The binder, an 83-residue minibinder, covers a largely β-strand surface of the type VI secretion system tube protein TssD from Aquimarina, a protein whose family builds the tube that the secretion system fires. Structures and outcomes here are computed, not measured: each verdict rests on a predicted interface, and none on a measured affinity.

Target sequence: MIQGTLDLDGESIKVVNYHYLITQGTDHNGMVHSSPVAGKITVSLEVTKAQDTMLNDWALSRTATKKGELHIMDSKGMQVRKKIGFDFGYCVRYEDSMETEGTSQNIVRIVISCGQVGFGDAAKHENNWPQVRQN

Starting binder sequence: SLRYTIEEAREIFERALAGSDEAAMAFITELLFQAAAAGHDPEFEHPGNLEDPDATEESWRRQFRRDFERFLESIERAQRAAQ

This is the structural model for those sequences.
Amino acid sequence: MIQGTLDLDGESIKVVNYHYLITQGTDHNGMVHSSPVAGKITVSLEVTKAQDTMLNDWALSRTATKKGELHIMDSKGMQVRKKIGFDFGYCVRYEDSMETEGTSQNIVRIVISCGQVGFGDAAKHENNWPQVRQN
Amino acid sequence: SLRYTIEEAREIFERALAGSDEAAMAFITELLFQAAAAGHDPEFEHPGNLEDPDATEESWRRQFRRDFERFLESIERAQRAAQ
């Protein structure tokens, strides 16, 4: 079974599903080894009451930006399969789930619009595939 | 314009993915930049699914390959429409 967490404001929030969309970023310049990217990250989160309050406050703010990191881990090895870091993230959508019966699970779905998105550790990943060589 | 043919892009993607998901994403990012410079409106979309209790590393790789193929098809379609 695969595990996901979102590290945000010192909280480690359980991720039950994720989806991301990336595009060419327009507000980044000067990076030699990586192209700037921007994006939207949608996550479904299993939240505590305190975490729900923080996310709701973030969603209501017009100016609050946050930095965070989504971790997807192999359930066997505790090995990180995928890291997705973002900066200058705005919470542009917040949806709460309603439970109809039984144990209350507070599932919140948010959309984060981010000015910077990065994958993995920046220092180790930039150019490990074949290039067409010119004479 | 793209520096690679569609077939070359597939080969590079598979080699990168065999190394790591991050290497594959770095290549996708390069293709995003090249497609945008060629006047297309590129987006790469990856739906994850952690709710599936049967999800495995291999099922994620299959999904990642499908996402990449959809991305390539959109670029190829845009290139043909410009002809």

In the starting model, binder residues 44 to 48 form a strand that pairs with the target strand from Tyr18 to Ile22 through backbone hydrogen bonds. Beside it, binder Leu50 lies against target Ile2, Val15, Val16, Tyr18 and Ile72. Binder helix 2 crosses target Phe119, Arg81, Lys82 and Trp129, and helix 3 places Trp60 on Ile2, Ile72 and Arg81. This design is the first baseline.

## Mutant 1: Ala16→Gly

Given Ala16→Gly, the mutant is expected to fall short of the baseline in binding the target. Ala16 sits in helix 1 and has no lasting contact with the target, and the mutant's pose is too uncertain to show new ones. Glycine loosens helices, so the harm may come from within the binder. The baseline stays.

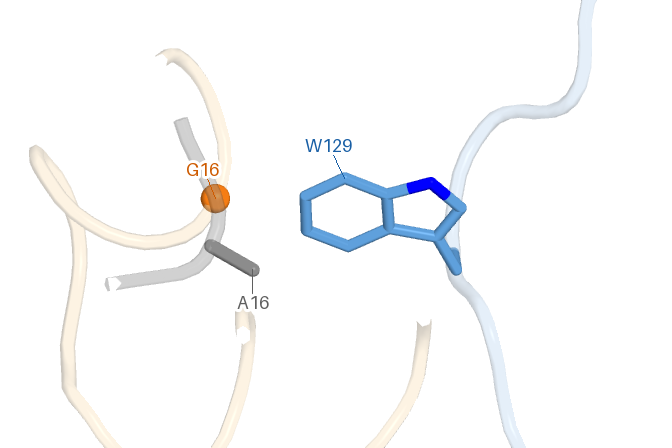
Ala16→Gly in close-up, with the old side chain gray, the new one orange and target Trp129 blue. Only one of the repeated predictions is pictured each time, with dashes for its possible hydrogen bonds; some don't hold up in repeat predictions, and the text doesn't count them.

## Mutant 2: Asp21→Ser and Leu50→Asp

My guess is that Asp21→Ser with Leu50→Asp weakens binding by a wide margin. In the baseline, Asp21 on helix 2 forms a salt bridge with target Arg81 and touches Lys82, while Leu50, in a loop, covers Ile2, Val15, Val16, Tyr18 and Ile72. The mutant yields no trustworthy pose. Serine, small and neutral, probably replaces Asp21 poorly beside Arg81, but the two edits cannot be separated. The baseline stays.

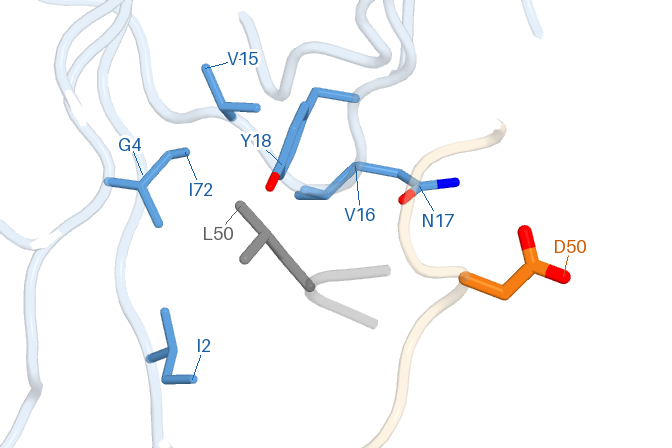
Leu50→Asp laid onto the earlier design's pose, near target Ile2, Val15, Val16, Tyr18 and Ile72.

## Mutant 3: Leu17→Phe

Carrying Leu17→Phe, the binder is predicted to bind worse than the baseline. Leu17 is in helix 1 and makes no lasting target contact. The mutant's pose is unreliable, so the contacts do not explain the loss. The baseline stays.

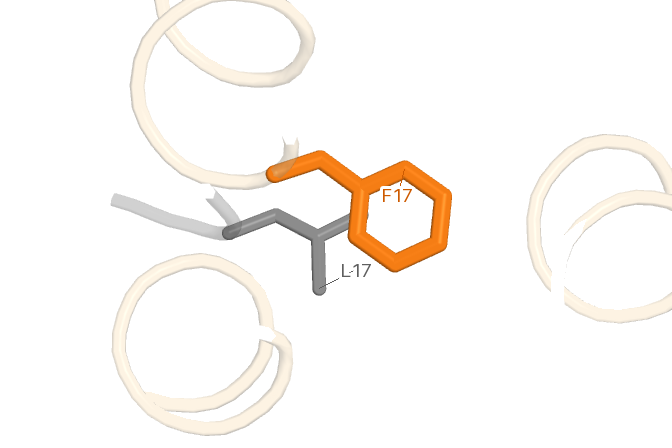
Leu17→Phe in helix 1, with no target residue close enough to be drawn.

## Mutant 4: Phe27→Val, His46→Leu and Asn49→Gly

Swap in Phe27→Val, His46→Leu and Asn49→Gly, and the binder ends up, by prediction, far weaker. Phe27, on helix 2, lies on target Trp129. His46, mid-strand, hydrogen-bonds to Tyr18 and Lys82, rests on Tyr18 and Tyr20, and pairs with Tyr20 through the backbone. Asn49 only grazes Asn17. No dependable pose emerges. Leucine's side chain cannot form hydrogen bonds, which may contribute, though the three edits are not separated. The baseline stays.

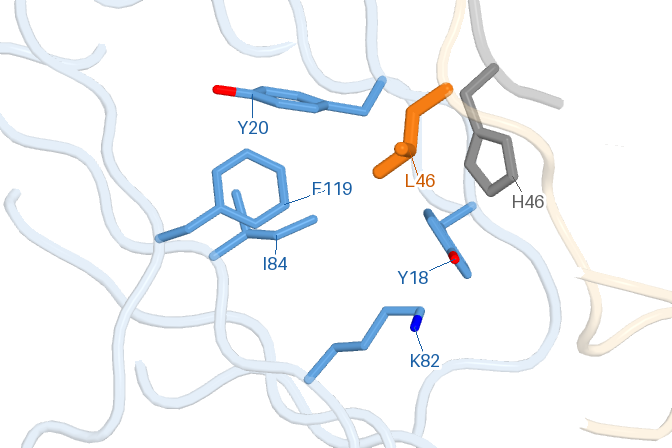
His46→Leu in the binder strand, facing target Tyr18, Tyr20 and Lys82.

## Mutant 5: Tyr4→His, Glu22→Leu and His46→Asn

Given Tyr4→His, Glu22→Leu and His46→Asn, the mutant is expected to fall far short of the baseline in binding the target. Tyr4, in a loop, has only a glancing contact with target Trp129; Glu22, on helix 2, touches Gly120; His46 holds the strand contacts described above. Again the model gives no pose worth reading. Asparagine stays polar but lacks histidine's ring, so it may cover Tyr18 and Tyr20 less well. The blame cannot be assigned to one edit, and the baseline stays.

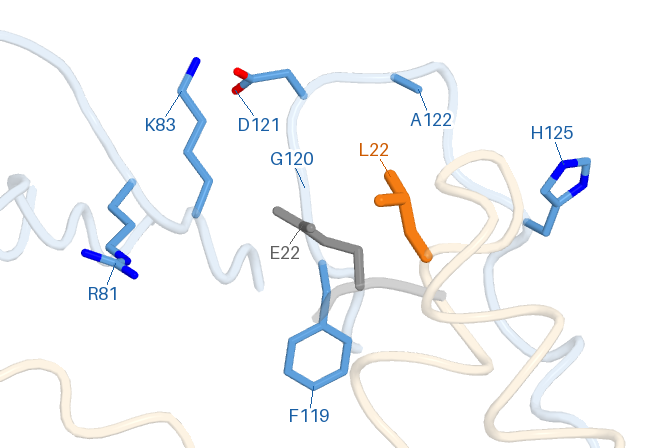
Glu22→Leu on helix 2, near target Phe119, Gly120 and His125.

## Mutant 6: Ala26→Tyr, Asn49→Thr and Leu50→Glu

My guess is that Ala26→Tyr, Asn49→Thr and Leu50→Glu together leave binding about unchanged. On helix 2, Ala26 touches target Trp129, whereas Tyr26 reaches Ser34, His125 and Glu126. Thr49 has a marginal contact with Tyr18 in place of Asn17. Glu50 gives up all of Leu50's lasting contacts. Elsewhere, Leu32 gains Thr23, while Pro47 loses His19 and Glu51 loses Val16. The larger Tyr26 may offset the losses around position 50. The baseline stays.

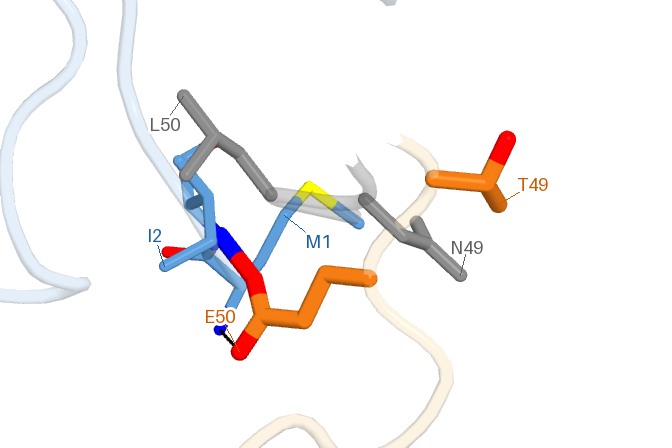
Leu50→Glu and Asn49→Thr, with the old binder laid onto the new pose, near target Met1 and Ile2.

## Mutant 7: Gly48→Met

Carrying Gly48→Met, the binder is predicted to bind better than the baseline. Gly48 ends the binder strand, with a backbone hydrogen bond to target Tyr18. Met48 keeps that bond and also lays its side chain on Tyr18. Leu50 gains a backbone hydrogen bond with Val16, while Glu45 loses its hydrogen bond to His19. The likely benefit is nonpolar cover over Tyr18, which glycine cannot supply. This mutant becomes the baseline.

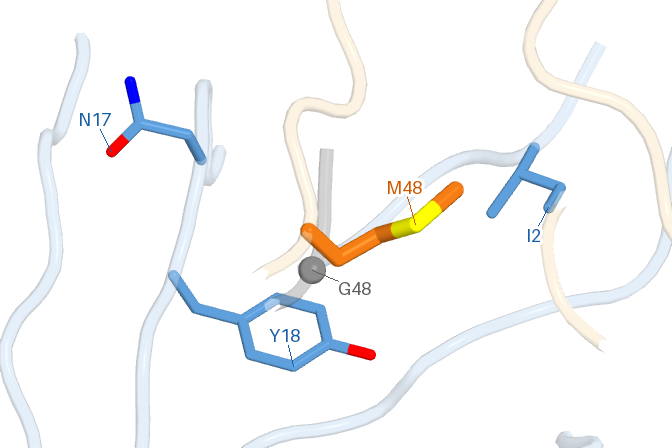
Gly48→Met at the end of the binder strand, beside target Ile2, Asn17 and Tyr18.

## Mutant 8: Phe44→Met

Swap in Phe44→Met and the binder ends up, by prediction, far weaker. Phe44 opens the binder strand, resting on target Tyr20 and sharing a backbone hydrogen bond with Ile22. The mutant has no reliable pose. Methionine is nonpolar too but has no aromatic ring, so it may be a poor stand-in against Tyr20. The baseline stays.

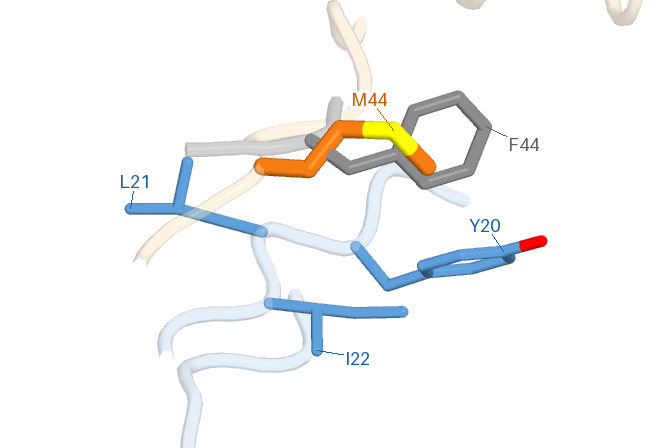
Phe44→Met laid onto the earlier design's pose, against target Tyr20, Leu21 and Ile22.

## Mutant 9: Asp21→Trp and Phe33→Arg

Given Asp21→Trp and Phe33→Arg, the mutant is expected to surpass the baseline by a wide margin in binding the target. Both positions are on helix 2. Asp21 had a salt bridge with target Arg81; Trp21 instead covers Lys82, Lys83, Ile84 and Phe119. Phe33 touched Gln24 and Ser35; Arg33 keeps only Gln24. Glu57 gains a salt bridge with Lys82, while His46 loses its hydrogen bond to that lysine. Tryptophan's broad nonpolar surface plausibly helps, but the edits came together. This mutant becomes the baseline.

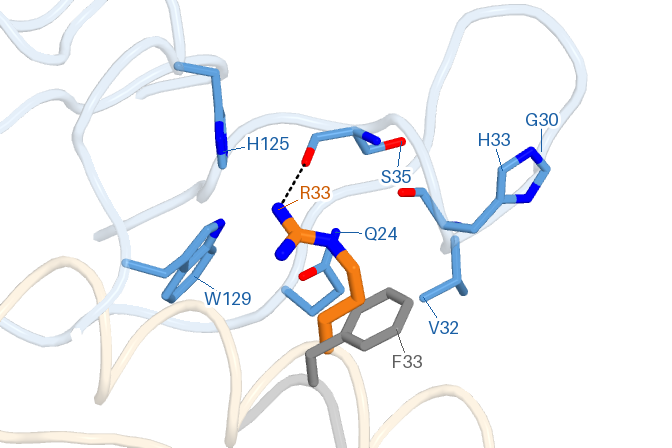
Phe33→Arg on helix 2, near target Gln24, Val32 and Ser35.

## Mutant 10: Ala26→Ser and Phe44→Trp

My guess is that Ala26→Ser with Phe44→Trp weakens binding greatly. Ala26 touches target Trp129 from helix 2; Phe44 rests on Tyr20 and Ile22 and pairs with Ile22 through the backbone. The mutant's pose cannot be trusted. Tryptophan keeps an aromatic surface but is bulkier than phenylalanine, so it may not fit here; the serine could also contribute. The baseline stays.

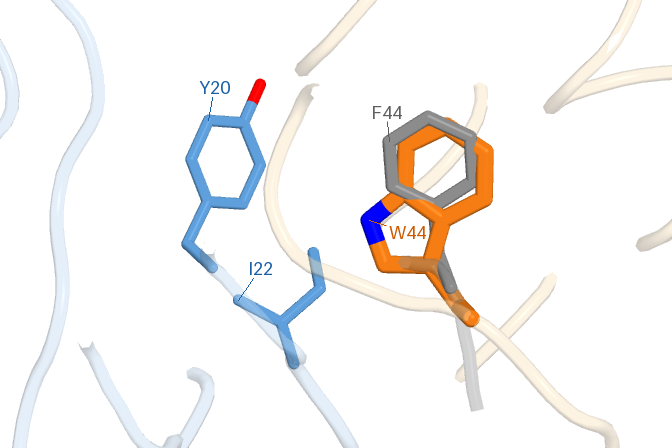
Phe44→Trp laid onto the earlier design's pose, against target Tyr20 and Ile22.

## Mutant 11: Arg3→Ala, Leu17→Phe and Pro42→Ile

Carrying Arg3→Ala, Leu17→Phe and Pro42→Ile, the binder is predicted to bind about like the baseline. Positions 3, in a loop, and 17, in helix 1, lack lasting target contacts before and after. Pro42, in the loop before the strand, only brushes Ile22 and Thr23; Ile42 makes a hydrogen bond to Thr23 through its own backbone. Glu45 regains its hydrogen bond to His19. These gains bring no predicted advantage, and the contacts do not show why. The baseline stays.

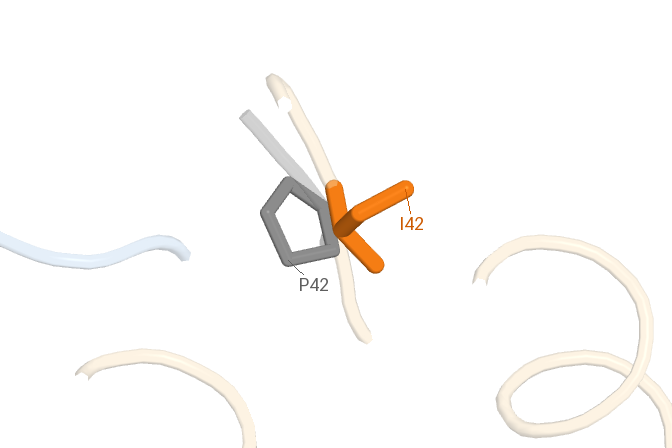
Pro42→Ile in the loop before the strand, with no target residue close enough to be drawn.

## Mutant 12: Thr29→Ile, Ala35→Ser and Pro42→Ile

Swap in Thr29→Ile, Ala35→Ser and Pro42→Ile, and the binder ends up, by prediction, a weaker binder. On helix 2, Thr29 touches target Val37, and Ile29 adds Phe119. Position 35, also on helix 2, has no lasting target contact either way. Ile42 again forms its backbone hydrogen bond to Thr23. The listed contacts improve while the prediction worsens, so they do not explain the result. The baseline stays.

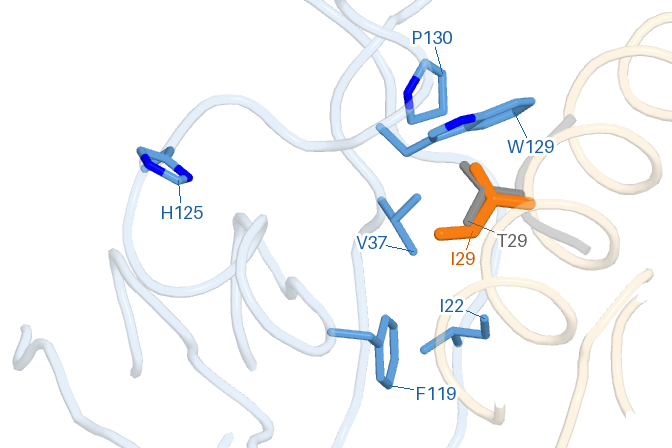
Thr29→Ile on helix 2, near target Val37, Phe119 and Trp129.

## Mutant 13: Ala36→Val

Given Ala36→Val, the mutant is expected to fall far short of the baseline in binding the target. Ala36, late in helix 2, touches target Gln24 and Val32. Val36 holds neither, the whole pose shifts, and Glu51 loses its backbone hydrogen bond with Val16. Valine is bulkier, so this spot may lack room for it. The baseline stays.

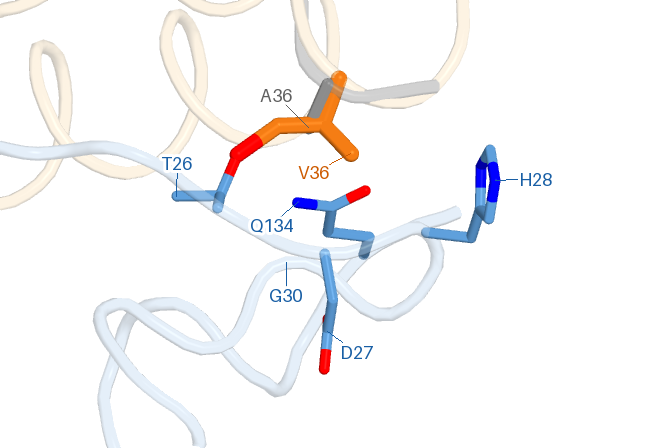
Ala36→Val, with the old binder laid onto the new pose, near target Thr26, Asp27, His28 and Gln134.

## Mutant 14: Arg3→Ala, Thr29→Ile and Pro47→Ser

My guess is that Arg3→Ala, Thr29→Ile and Pro47→Ser together strengthen binding. Position 3 still has no lasting target contact. Ile29 again covers Val37 and Phe119, and Ser47, in the strand, stays on His19 as Pro47 did. Arg33 gains a hydrogen bond to Gln24, and Glu45 gains one to His19. The added polar contacts may help, but no single edit can claim the gain: Ile29 made the same contacts in mutant 12. This mutant becomes the baseline.

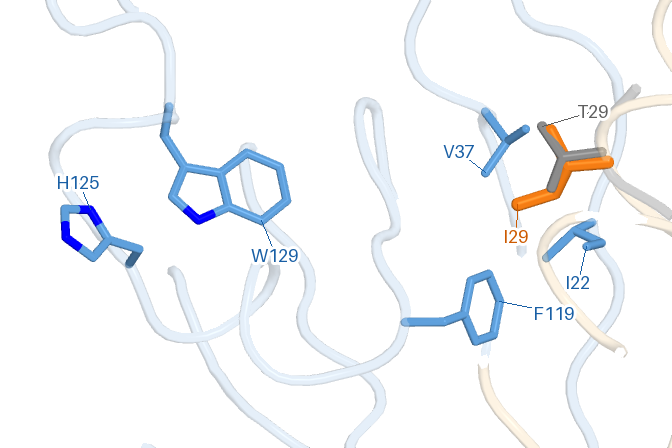
Thr29→Ile on helix 2 in this combination, near target Ile22, Val37 and Phe119.

## Mutant 15: Trp21→Glu and Glu43→Met

Carrying Trp21→Glu and Glu43→Met, the binder is predicted to bind worse than the baseline. Trp21, on helix 2, covers target Lys82, Lys83, Ile84 and Phe119; Glu21 touches only Lys82. Met43, in the loop before the strand, keeps Glu43's contacts with Leu21 and Thr23, while Leu32 loses Thr23. The smaller reach of Glu21 is a plausible cause, though this pair does not isolate it. The baseline stays.

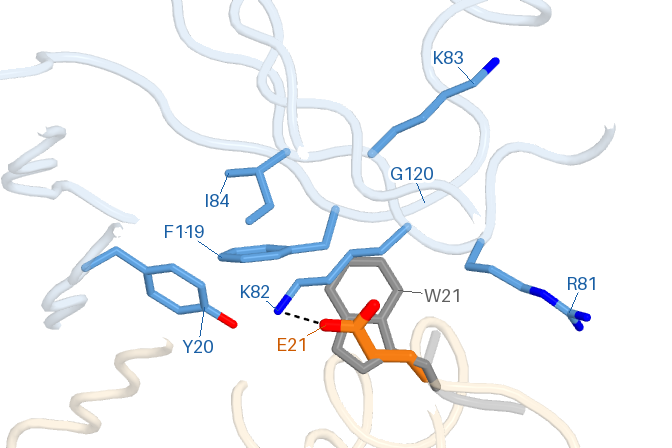
Trp21→Glu, from the mutant that also carries Glu43→Met, near target Lys82, Lys83, Ile84 and Phe119.

## Mutant 16: Trp21→Glu

Swap in Trp21→Glu alone and the binder ends up, by prediction, a weaker binder. Glu21 forms a salt bridge with target Lys82 but gives up Lys83, Ile84 and Phe119. Ile29 also loses Phe119, Ala55 loses a backbone hydrogen bond with Ile2, and Glu57 loses its salt bridge with Lys82. His46 regains a hydrogen bond to Lys82, and Trp60 gains Ile72. One new charge pair probably does not repay the lost nonpolar cover. The baseline stays.

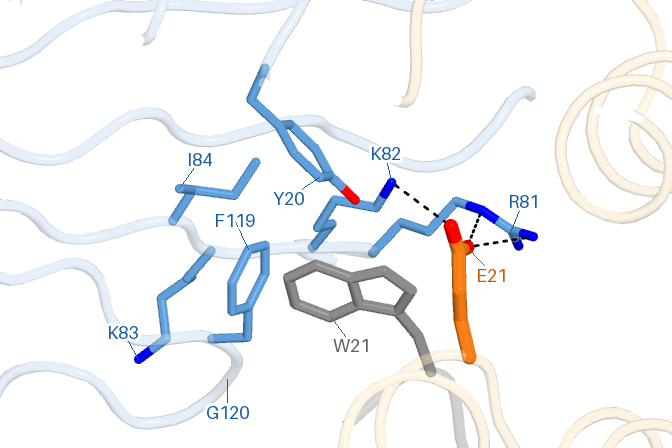
Trp21→Glu as a single edit, near target Lys82, Lys83, Ile84 and Phe119.

## The final design

The best design is mutant 14, predicted to bind far better than the starting binder, with a confidently modelled interface. It carries Arg3→Ala, Asp21→Trp, Thr29→Ile, Phe33→Arg, Pro47→Ser and Gly48→Met.

Final binder sequence: SLAYTIEEAREIFERALAGSWEAAMAFIIELLRQAAAAGHDPEFEHSMNLEDPDATEESWRRQFRRDFERFLESIERAQRAAQ

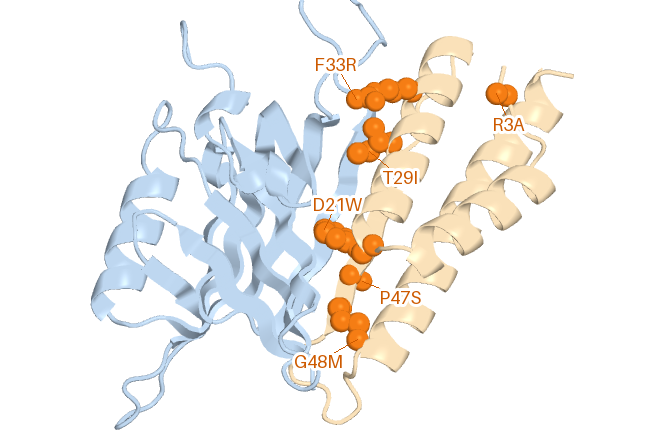
The whole final complex, target pale blue and binder pale orange, with side chains that differ from the start as orange spheres.

## What this target wants from a binder

The predictions favor a binder strand paired with target Tyr18 to Ile22. Its position 44 wants phenylalanine: methionine alone fails badly, and tryptophan fails alongside another edit. Position 48 gains from methionine's nonpolar cover on Tyr18. Histidine at 46 looks worth keeping, since leucine and asparagine both appear in much weaker mutants, though never alone.

On helix 2, position 21 favors a broad aromatic side chain over Lys82, Lys83, Ile84 and Phe119; glutamate there is weaker even with a salt bridge. Position 36 should stay small, as valine displaces the pose. Arginine at 33 and isoleucine at 29 belong to the best design, but their own contributions are unproven, and isoleucine also appears in a weaker mutant.

Position 50 remains unsettled: losing leucine accompanies both a large drop and no change. Away from the interface, glycine at 16 is best avoided, while phenylalanine at 17 gives mixed results. Above all, the predictions favor keeping the strand pairing intact and adding nonpolar cover beside it, without assuming that every extra contact helps.